# Tuning a nanobody against ribosomal protein bL17

The starting design is a 126-residue nanobody modelled against the strands of bL17, a large ribosomal subunit protein from Mesomycoplasma hyopneumoniae. Every structure and binding outcome here is a prediction, untested by experiment.

Target sequence: MANPHQIYRHDAAWDRQVFRSLATSLILHGHIKTTLDRAKRLRSVVEKLITKAKKNDLAARRQILSFLYGQKTKAGIKVMPYLFNKVAPRYQERNGGYTRIVRIPSRLGDNSKMAIIELV

Starting nanobody: QVQLVESGGGLVQPGGSLRLSCVASGFTFSSYSRYEMGWFRQAPGKEREGLSRIDGNDPSKTSYSDSVKGRFTISRDNAKNTVYLQMNSLKPEDTAVYYCARLDYLGGDPIIRLYWGQGTQVTVSS

Modelled complex:
Amino acid sequence: MANPHQIYRHDAAWDRQVFRSLATSLILHGHIKTTLDRAKRLRSVVEKLITKAKKNDLAARRQILSFLYGQKTKAGIKVMPYLFNKVAPRYQERNGGYTRIVRIPSRLGDNSKMAIIELV
Amino acid sequence: QVQLVESGGGLVQPGGSLRLSCVASGFTFSSYSRYEMGWFRQAPGKEREGLSRIDGNDPSKTSYSDSVKGRFTISRDNAKNTVYLQMNSLKPEDTAVYYCARLDYLGGDPIIRLYWGQGTQVTVSS
């Protein structure tokens, strides 16, 4: 469905919080199931976060913290150290391509195209 | 350690049939969470795609991608911890490495745990 300006404007803050939560979950758990559209958007977000985390300088830490800090959950507290200490080192010898999207069959009655996005 | 081992791949002519098997092992007895088993495939140079899913608790709850609906059938034998994919009316475009997968649903959406098998090659050519 196209996203008219007047409709999308009201959902912008909620949409940003949804993707912050999805990014946190993907980083912490390595695999999530979501819609194909969300998976495609999430790929760009998370790969940029990983690229920044690989630099591991003060500017990168500030930018990543600014994006992820909006969560006050147990997961939100854990995600920063996990990204820098566990995830980013995994990809030091690699430039991009840190995720894979795999389409999956929809369940009966489900109009949404579903996918798994995973860290490779 | 969850392990998934596929077998039954091979060379077959167009129009033929194959039955793939996936034997699962390594489940802990405390790990009776909601889960699904699935079959996926990946052709050279293409993205991995999901073909079929079957519920871990209710084998009548299945789903299929449009590309295989009516030709492929997923089933399971709980006594053997085995999931099957019966592939009929095979076409050259079905040539791919076929993967078994287990999808554990942890808490609420969107969190899952995903286990892949090693894959088995299926080649459909005259």

Numbering runs sequentially along each chain, without an antibody scheme.

In the binder's CDR3 loop, Pro110 rests against target Leu22 and Ile32 and forms a backbone hydrogen bond with target Lys33. Binder Ile111 touches the target's helical His29, while binder Ile112 lies across the strand residues His31, Ile32, Lys33 and Ile116. Beside it, binder Leu114 also covers target His31 and Ile116.

The nanobody's framework takes part too, with Phe40 and Trp116 meeting target Val102. Over at a target loop, Pro105 contacts binder Arg53 and Arg107 forms a salt bridge with binder Glu36.

Each mutant is built from and compared with the incumbent, the best design so far. All substitutions are in the binder.

## 1. G107S/P110I/I112L

G107S/P110I/I112L underperforms the starting design in silico. Ile110 touches target His29 but lacks proline's contacts, including the backbone bond to target Lys33, which passes to binder Asp109. Leu112 only grazes the target, and position 107 makes no lasting contact either way. CDR3 appears to have slipped.

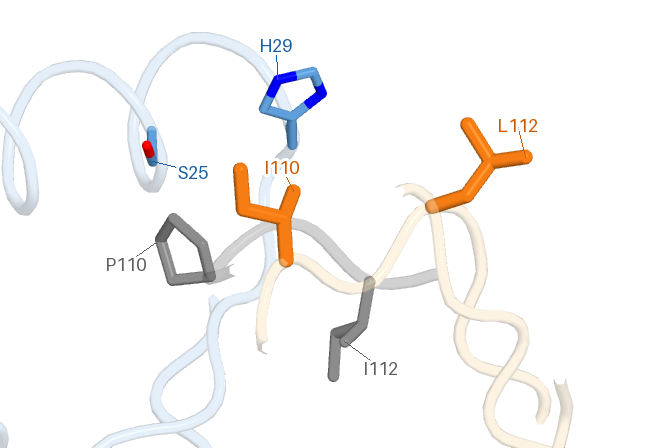
I112L and P110I near target Ser25 and His29, with the old binder overlaid on the new pose, old side chains gray, new ones orange and target residues blue. The close-ups each come from a single predicted structure, whose polar contacts are dashed; the text follows the consensus of the predictions, so the two can differ.

## 2. Y105D/P110Q/L114N

Predicted affinity decreases sharply with Y105D/P110Q/L114N, and no reliable pose emerges. In the incumbent, Tyr105 leans on target Lys33, while Pro110 and Leu114 cover largely nonpolar surface. Making all three polar or charged plausibly removes too much hydrophobic contact.

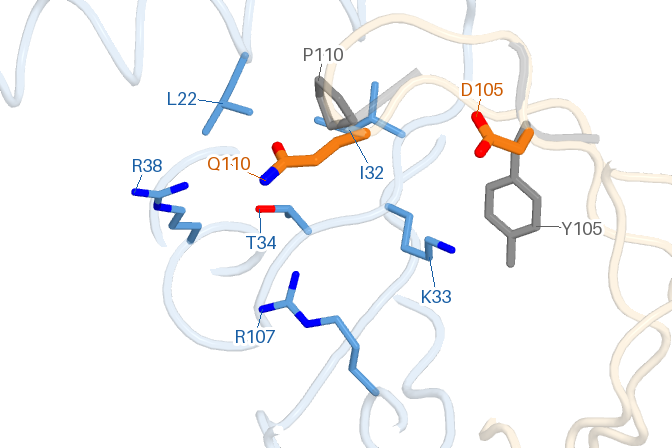
P110Q and Y105D with target Leu22, Ile32, Lys33 and nearby residues.

## 3. F29K/P110I/I112L

F29K/P110I/I112L is predicted to impair binding. Ile110 has no stable partner, Leu112 merely brushes target His31, and binder Leu103 and Leu114 both leave target Ile116. Position 29 stays out of contact, so the CDR3 pair shared with mutant 1 is the likelier cause.

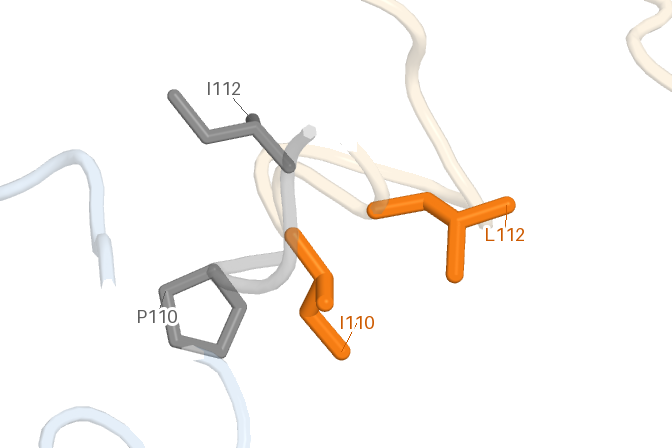
I112L and P110I, with the old binder overlaid on the new pose and no target residue near enough to draw.

## 4. K61D/G107E/I112L

K61D/G107E/I112L probably underperforms in silico. Leu112 keeps isoleucine's partners and adds a backbone hydrogen bond to target His31, Asp61 gains a salt bridge with target Arg107, and Glu107 stays free. Binder Arg53, however, loses its hold on target Pro105, which may offset those gains.

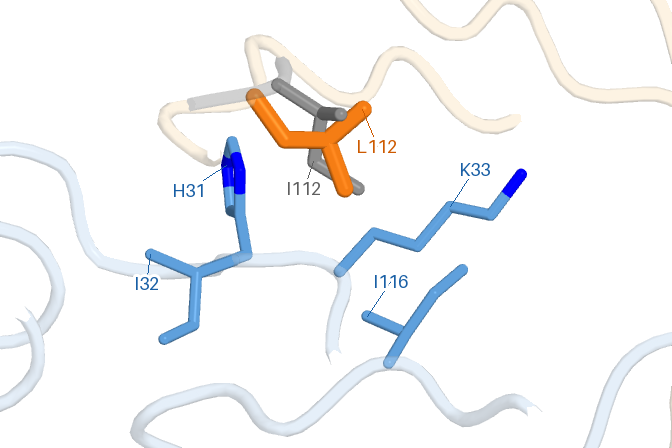
I112L among target His31, Ile32, Lys33 and Ile116.

## 5. L106R/I111V/I112L

L106R/I111V/I112L is predicted to be very harmful, leaving the binder without a credible placement. Valine shortens the side chain that met target His29, and leucine moves the branch point of the one spanning the strands. These modest changes may spoil the fit, though the new charge at the previously unengaged position 106 could also matter.

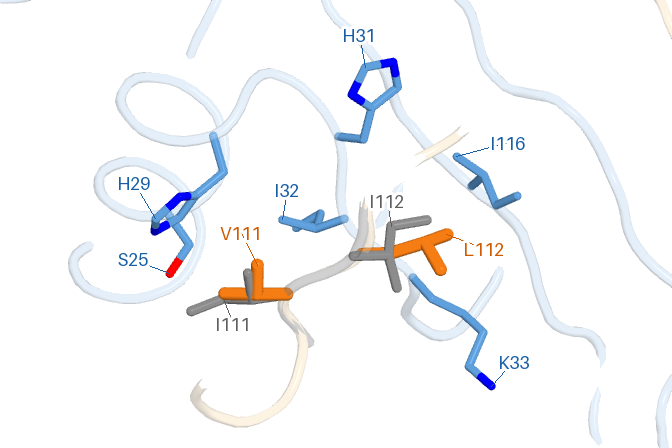
I112L and I111V with target residues including His29, His31, Ile32 and Ile116.

## 6. P59G/G107N/P110S

With P59G/G107N/P110S, predicted affinity decreases. Ser110 keeps the backbone bond to target Lys33 and adds a side-chain hydrogen bond, but gives up target Leu22 and Ile32. Binder Ile112 also leaves target His31. Positions 59 and 107 have no stable contacts, yet changes involving proline and glycine alter loop flexibility, so serine need not be responsible.

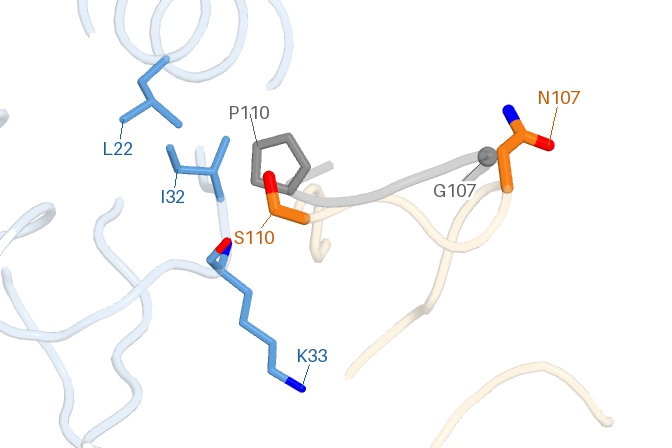
P110S and G107N with target Leu22, Ile32 and Lys33.

## 7. G107S/P110I/I112L/R113K

G107S/P110I/I112L/R113K underperforms in silico. This is mutant 1 plus a charge-preserving swap at position 113, which engages the target neither before nor after. Ile110 and Leu112 only skim the target helix around His29, again suggesting that CDR3 has lost its seat on the strands.

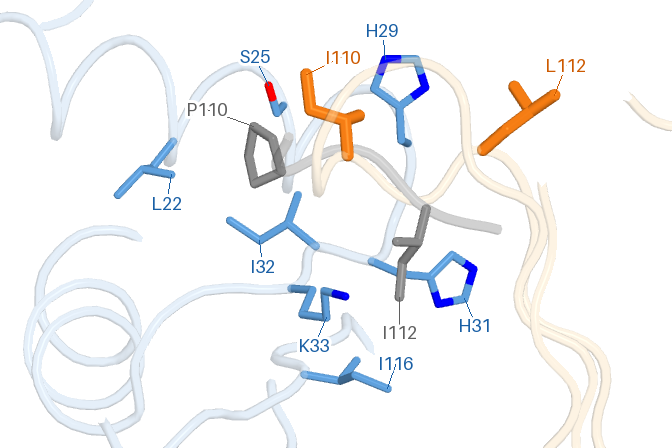
I112L and P110I with target residues including Ser25, His29, Ile32 and Lys33.

## 8. M37E/N57D/D109L

M37E/N57D/D109L is predicted to improve binding and becomes the incumbent. Asp109 had no stable contact, whereas Leu109 lies against target Lys33, whose long hydrocarbon stem can suit a nonpolar neighbour. Glu37 and Asp57 make no direct contact, though their charge might complement this basic site. The three contributions cannot be separated.

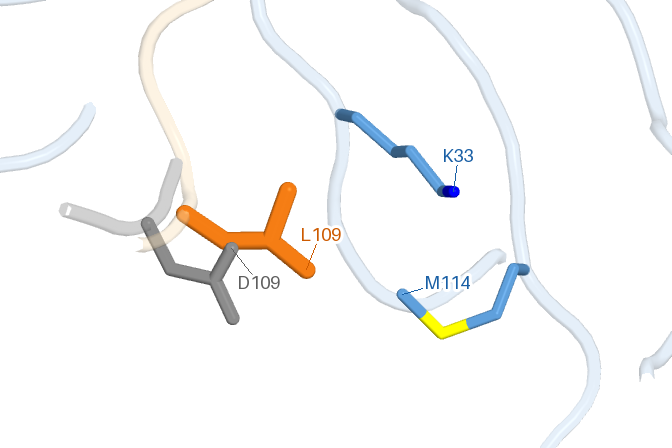
D109L beside target Lys33 and Met114.

## 9. D55E/P110H/L114N

D55E/P110H/L114N is predicted to impair binding severely, and the complex cannot be placed with confidence. Asp55 only grazed target Arg107, so disturbing the nonpolar contacts of Pro110 and Leu114 seems the larger cost. Mutant 2 also made both positions more polar and fared similarly.

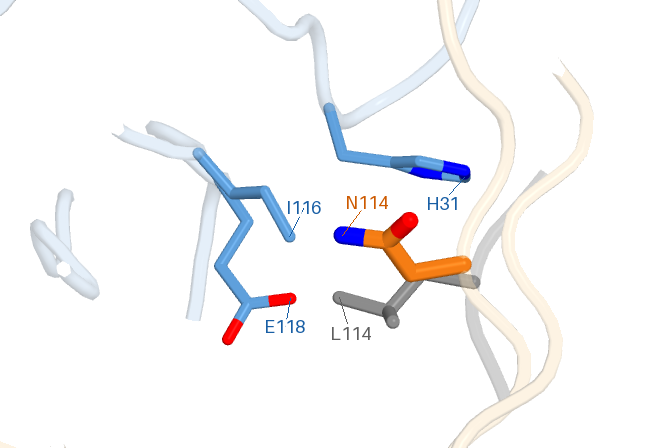
L114N with target His31, Ile116 and Glu118.

## 10. L109P/P110I/I112F

Predicted affinity decreases steeply for L109P/P110I/I112F. Pro109 scarcely reaches target Lys33, and Ile110 keeps the backbone bond but loses target Leu22 and Ile32. Phe112 touches everything isoleucine did, while binder Leu103 leaves target Ile116. Moving the proline and adding a bulky ring may strain the loop.

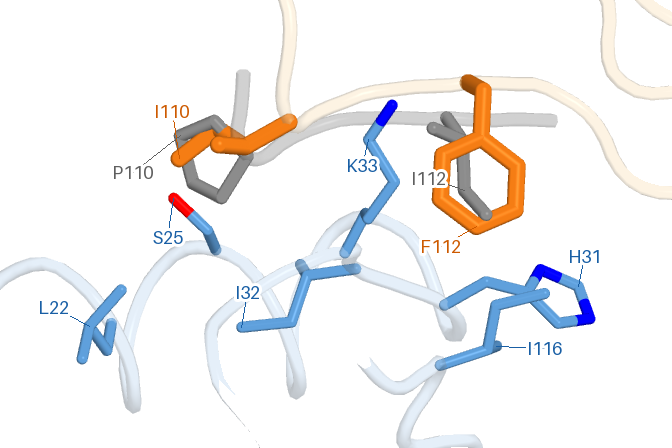
I112F and P110I with target residues including Leu22, Ile32, Lys33 and Ile116.

## 11. E37M/D57N/L109D/P110S

E37M/D57N/L109D/P110S is predicted to be harmless, roughly matching the incumbent, which stays. It undoes mutant 8, so it amounts to the starting design with P110S alone. Asp109 hardly meets target Lys33, but Ser110 bonds to that residue's backbone through both its own backbone and its hydroxyl. The extra bond may compensate for proline's lost packing.

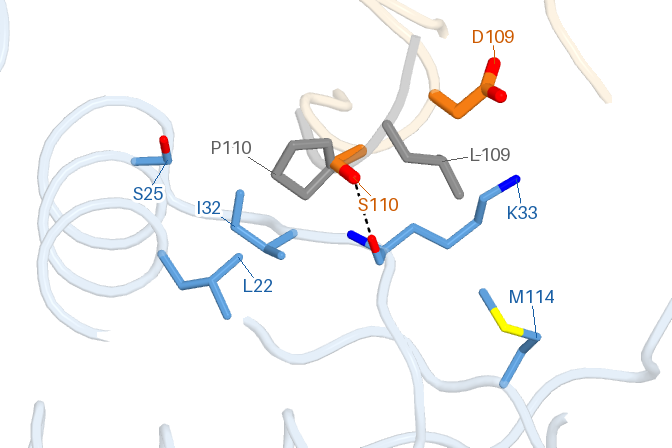
P110S and L109D with target Leu22, Ser25, Ile32, Lys33 and Met114.

## 12. E36F/P110L/I112G

E36F/P110L/I112G underperforms badly in silico and yields no trustworthy pose. Phenylalanine cannot form Glu36's salt bridge with target Arg107, leucine lacks proline's rigid ring, and glycine removes the side chain that lay across the strands. Any of these could contribute.

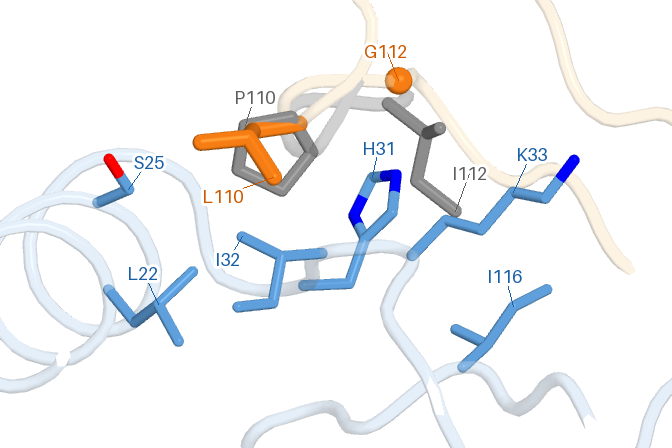
P110L and I112G with target residues including Leu22, His31, Ile32 and Ile116.

## 13. S31K/Y32K/K61G

Predicted affinity increases with S31K/Y32K/K61G, and all three substitutions carry forward. None of these positions holds a target contact before or after. Elsewhere, binder Leu114 gains a backbone hydrogen bond to target His31, while binder Arg53 loses both an unfavorable approach to target Lys33 and a hydrogen bond to target Pro105. These mixed changes do not clearly explain the gain.

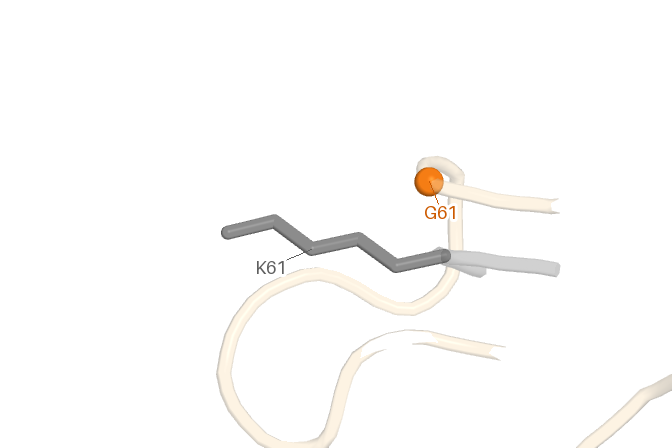
K61G, with no target residue close enough to show.

## 14. D55E/P110T/I112L

D55E/P110T/I112L is predicted to be strongly harmful. Glu55 preserves the salt bridge that Asp55 now makes with target Arg107, pointing suspicion toward CDR3. There, Thr110 trades proline's packing and backbone bond for contact with target His29, and Leu112 disengages.

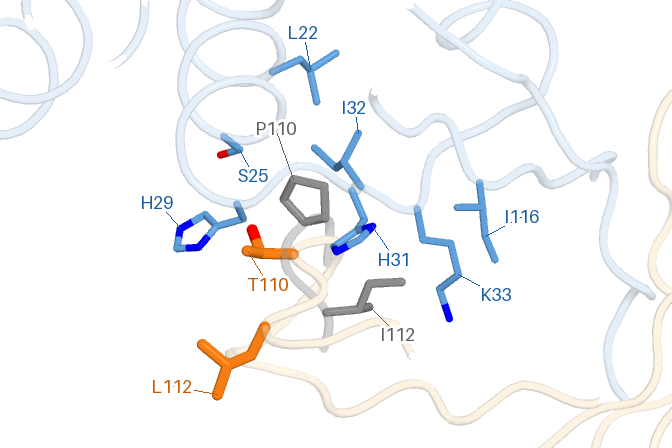
P110T and I112L with target residues including Leu22, His29, Ile32 and Lys33.

## 15. R53Q/I112Y/L114V

R53Q/I112Y/L114V brings a large decrease in predicted affinity. Of isoleucine's partners, Tyr112 retains only target Lys33, perhaps because its ring fits poorly. Val114 keeps leucine's packing but not its backbone bond. Gln53 removes a like-charge pairing with target Arg107, yet also stops touching it, and binder Asp55 loses its salt bridge there.

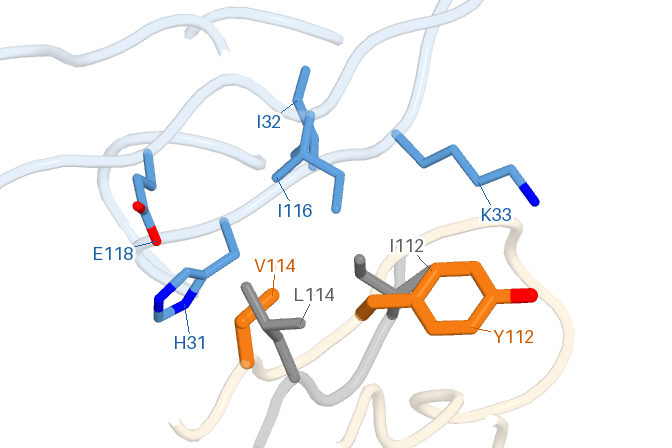
I112Y and L114V with target His31, Ile32, Lys33, Ile116 and Glu118.

## 16. P110I/I111V/I112L

P110I/I111V/I112L underperforms by a wide margin in silico. Ile110 holds target Ile32 and the backbone bond but misses target Leu22. Val111 still meets target His29, Leu112 keeps only target His31, and binder Leu109 leaves target Lys33. The segment remains hydrophobic, which suggests that its shape matters too.

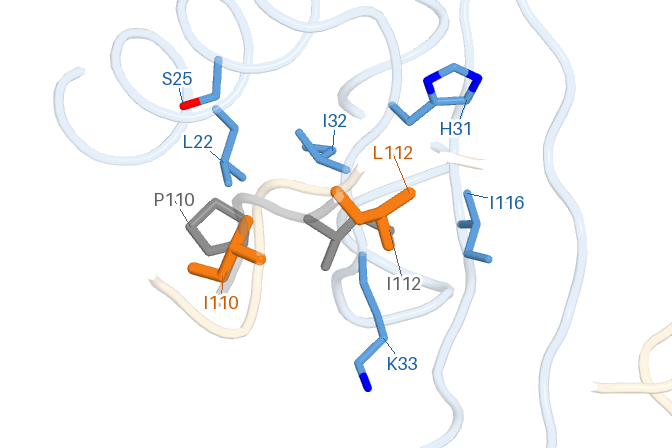
I112L and P110I with target residues including Leu22, His31, Ile32 and Lys33.

## 17. F29K/S30K/L106I/R113D

F29K/S30K/L106I/R113D is predicted to be slightly helpful and takes over as incumbent. Arg113 only brushed target His31, and none of the new side chains has a stable target partner. The contacts offer no explanation for this small gain.

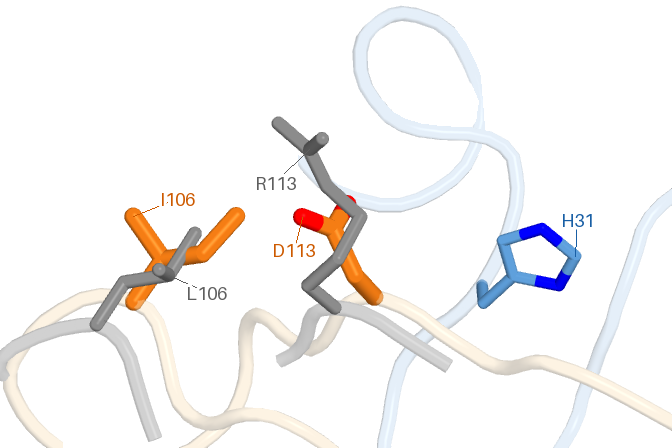
R113D and L106I with target His31.

## 18. P110I/I112L/L114G

P110I/I112L/L114G is predicted to impair binding greatly, with no dependable pose. It combines a repeatedly unfavorable pair with removal of the leucine covering target His31 and Ile116, probably leaving too little to anchor CDR3.

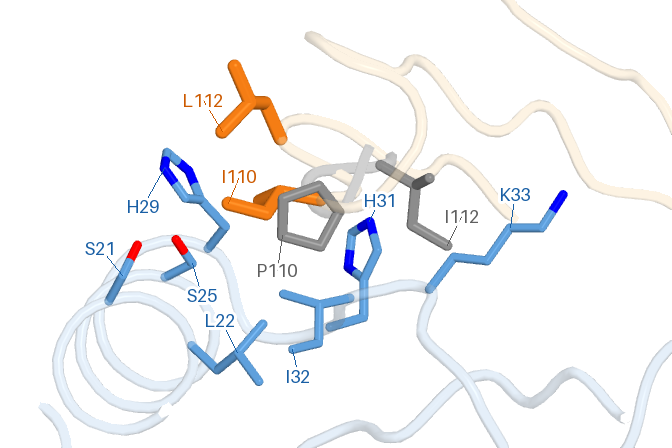
P110I and I112L with target residues including Leu22, His31, Ile32 and Lys33.

## The final design

Mutant 17 is the overall best and far outperforms the starting design in silico. It carries F29K/S30K/S31K/Y32K/M37E/N57D/K61G/L106I/D109L/R113D, and its interface is predicted with confidence. Among the new residues, only Leu109 makes a stable target contact.

Final sequence: QVQLVESGGGLVQPGGSLRLSCVASGFTKKKKSRYEEGWFRQAPGKEREGLSRIDGDDPSGTSYSDSVKGRFTISRDNAKNTVYLQMNSLKPEDTAVYYCARLDYIGGLPIIDLYWGQGTQVTVSS

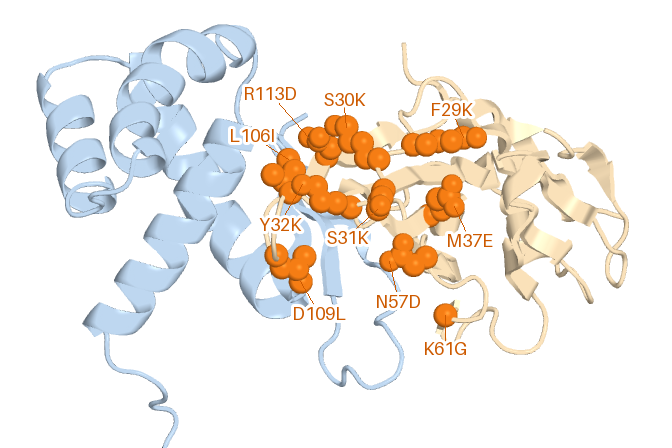
The final complex, with the target pale blue, the binder pale orange and side chains that differ from the start as orange spheres.

## What this target wants from a binder

The predictions favor a closely fitted, nonpolar CDR3 segment. Binder Pro110 meets target Leu22 and Ile32 while its backbone pairs with target Lys33. Binder Ile111 rests on the target helix at Ser25 and His29, binder Ile112 spans target His31 to Lys33, and binder Leu114 covers target His31 and Ile116. Binder Tyr105 and Leu109 both lie against target Lys33. Serine is the only replacement for Pro110 that appears tolerated, possibly thanks to its extra hydrogen bond.

Around this core, the favored design keeps the aromatic framework residues Phe40 and Trp116 on target Val102, and a backbone bond between binder Gly50 and target Arg103. Acidic side chains answer the target's positive charges, with binder Glu36 pairing with target Lys33 and binder Asp55 with target Arg107.

The predictions argue against reshaping the core. Every mutant that replaces Ile112, even with leucine, underperforms in silico, although mutant 4 leaves some doubt. Every mutant that shrinks Leu114 or makes it polar also underperforms, as does every one with a bulkier residue at position 110. Those substitutions always come in combination, so individual blame is an inference. The pattern favors keeping Pro110, Ile111, Ile112 and Leu114 intact and seeking gains at positions that make little or no contact.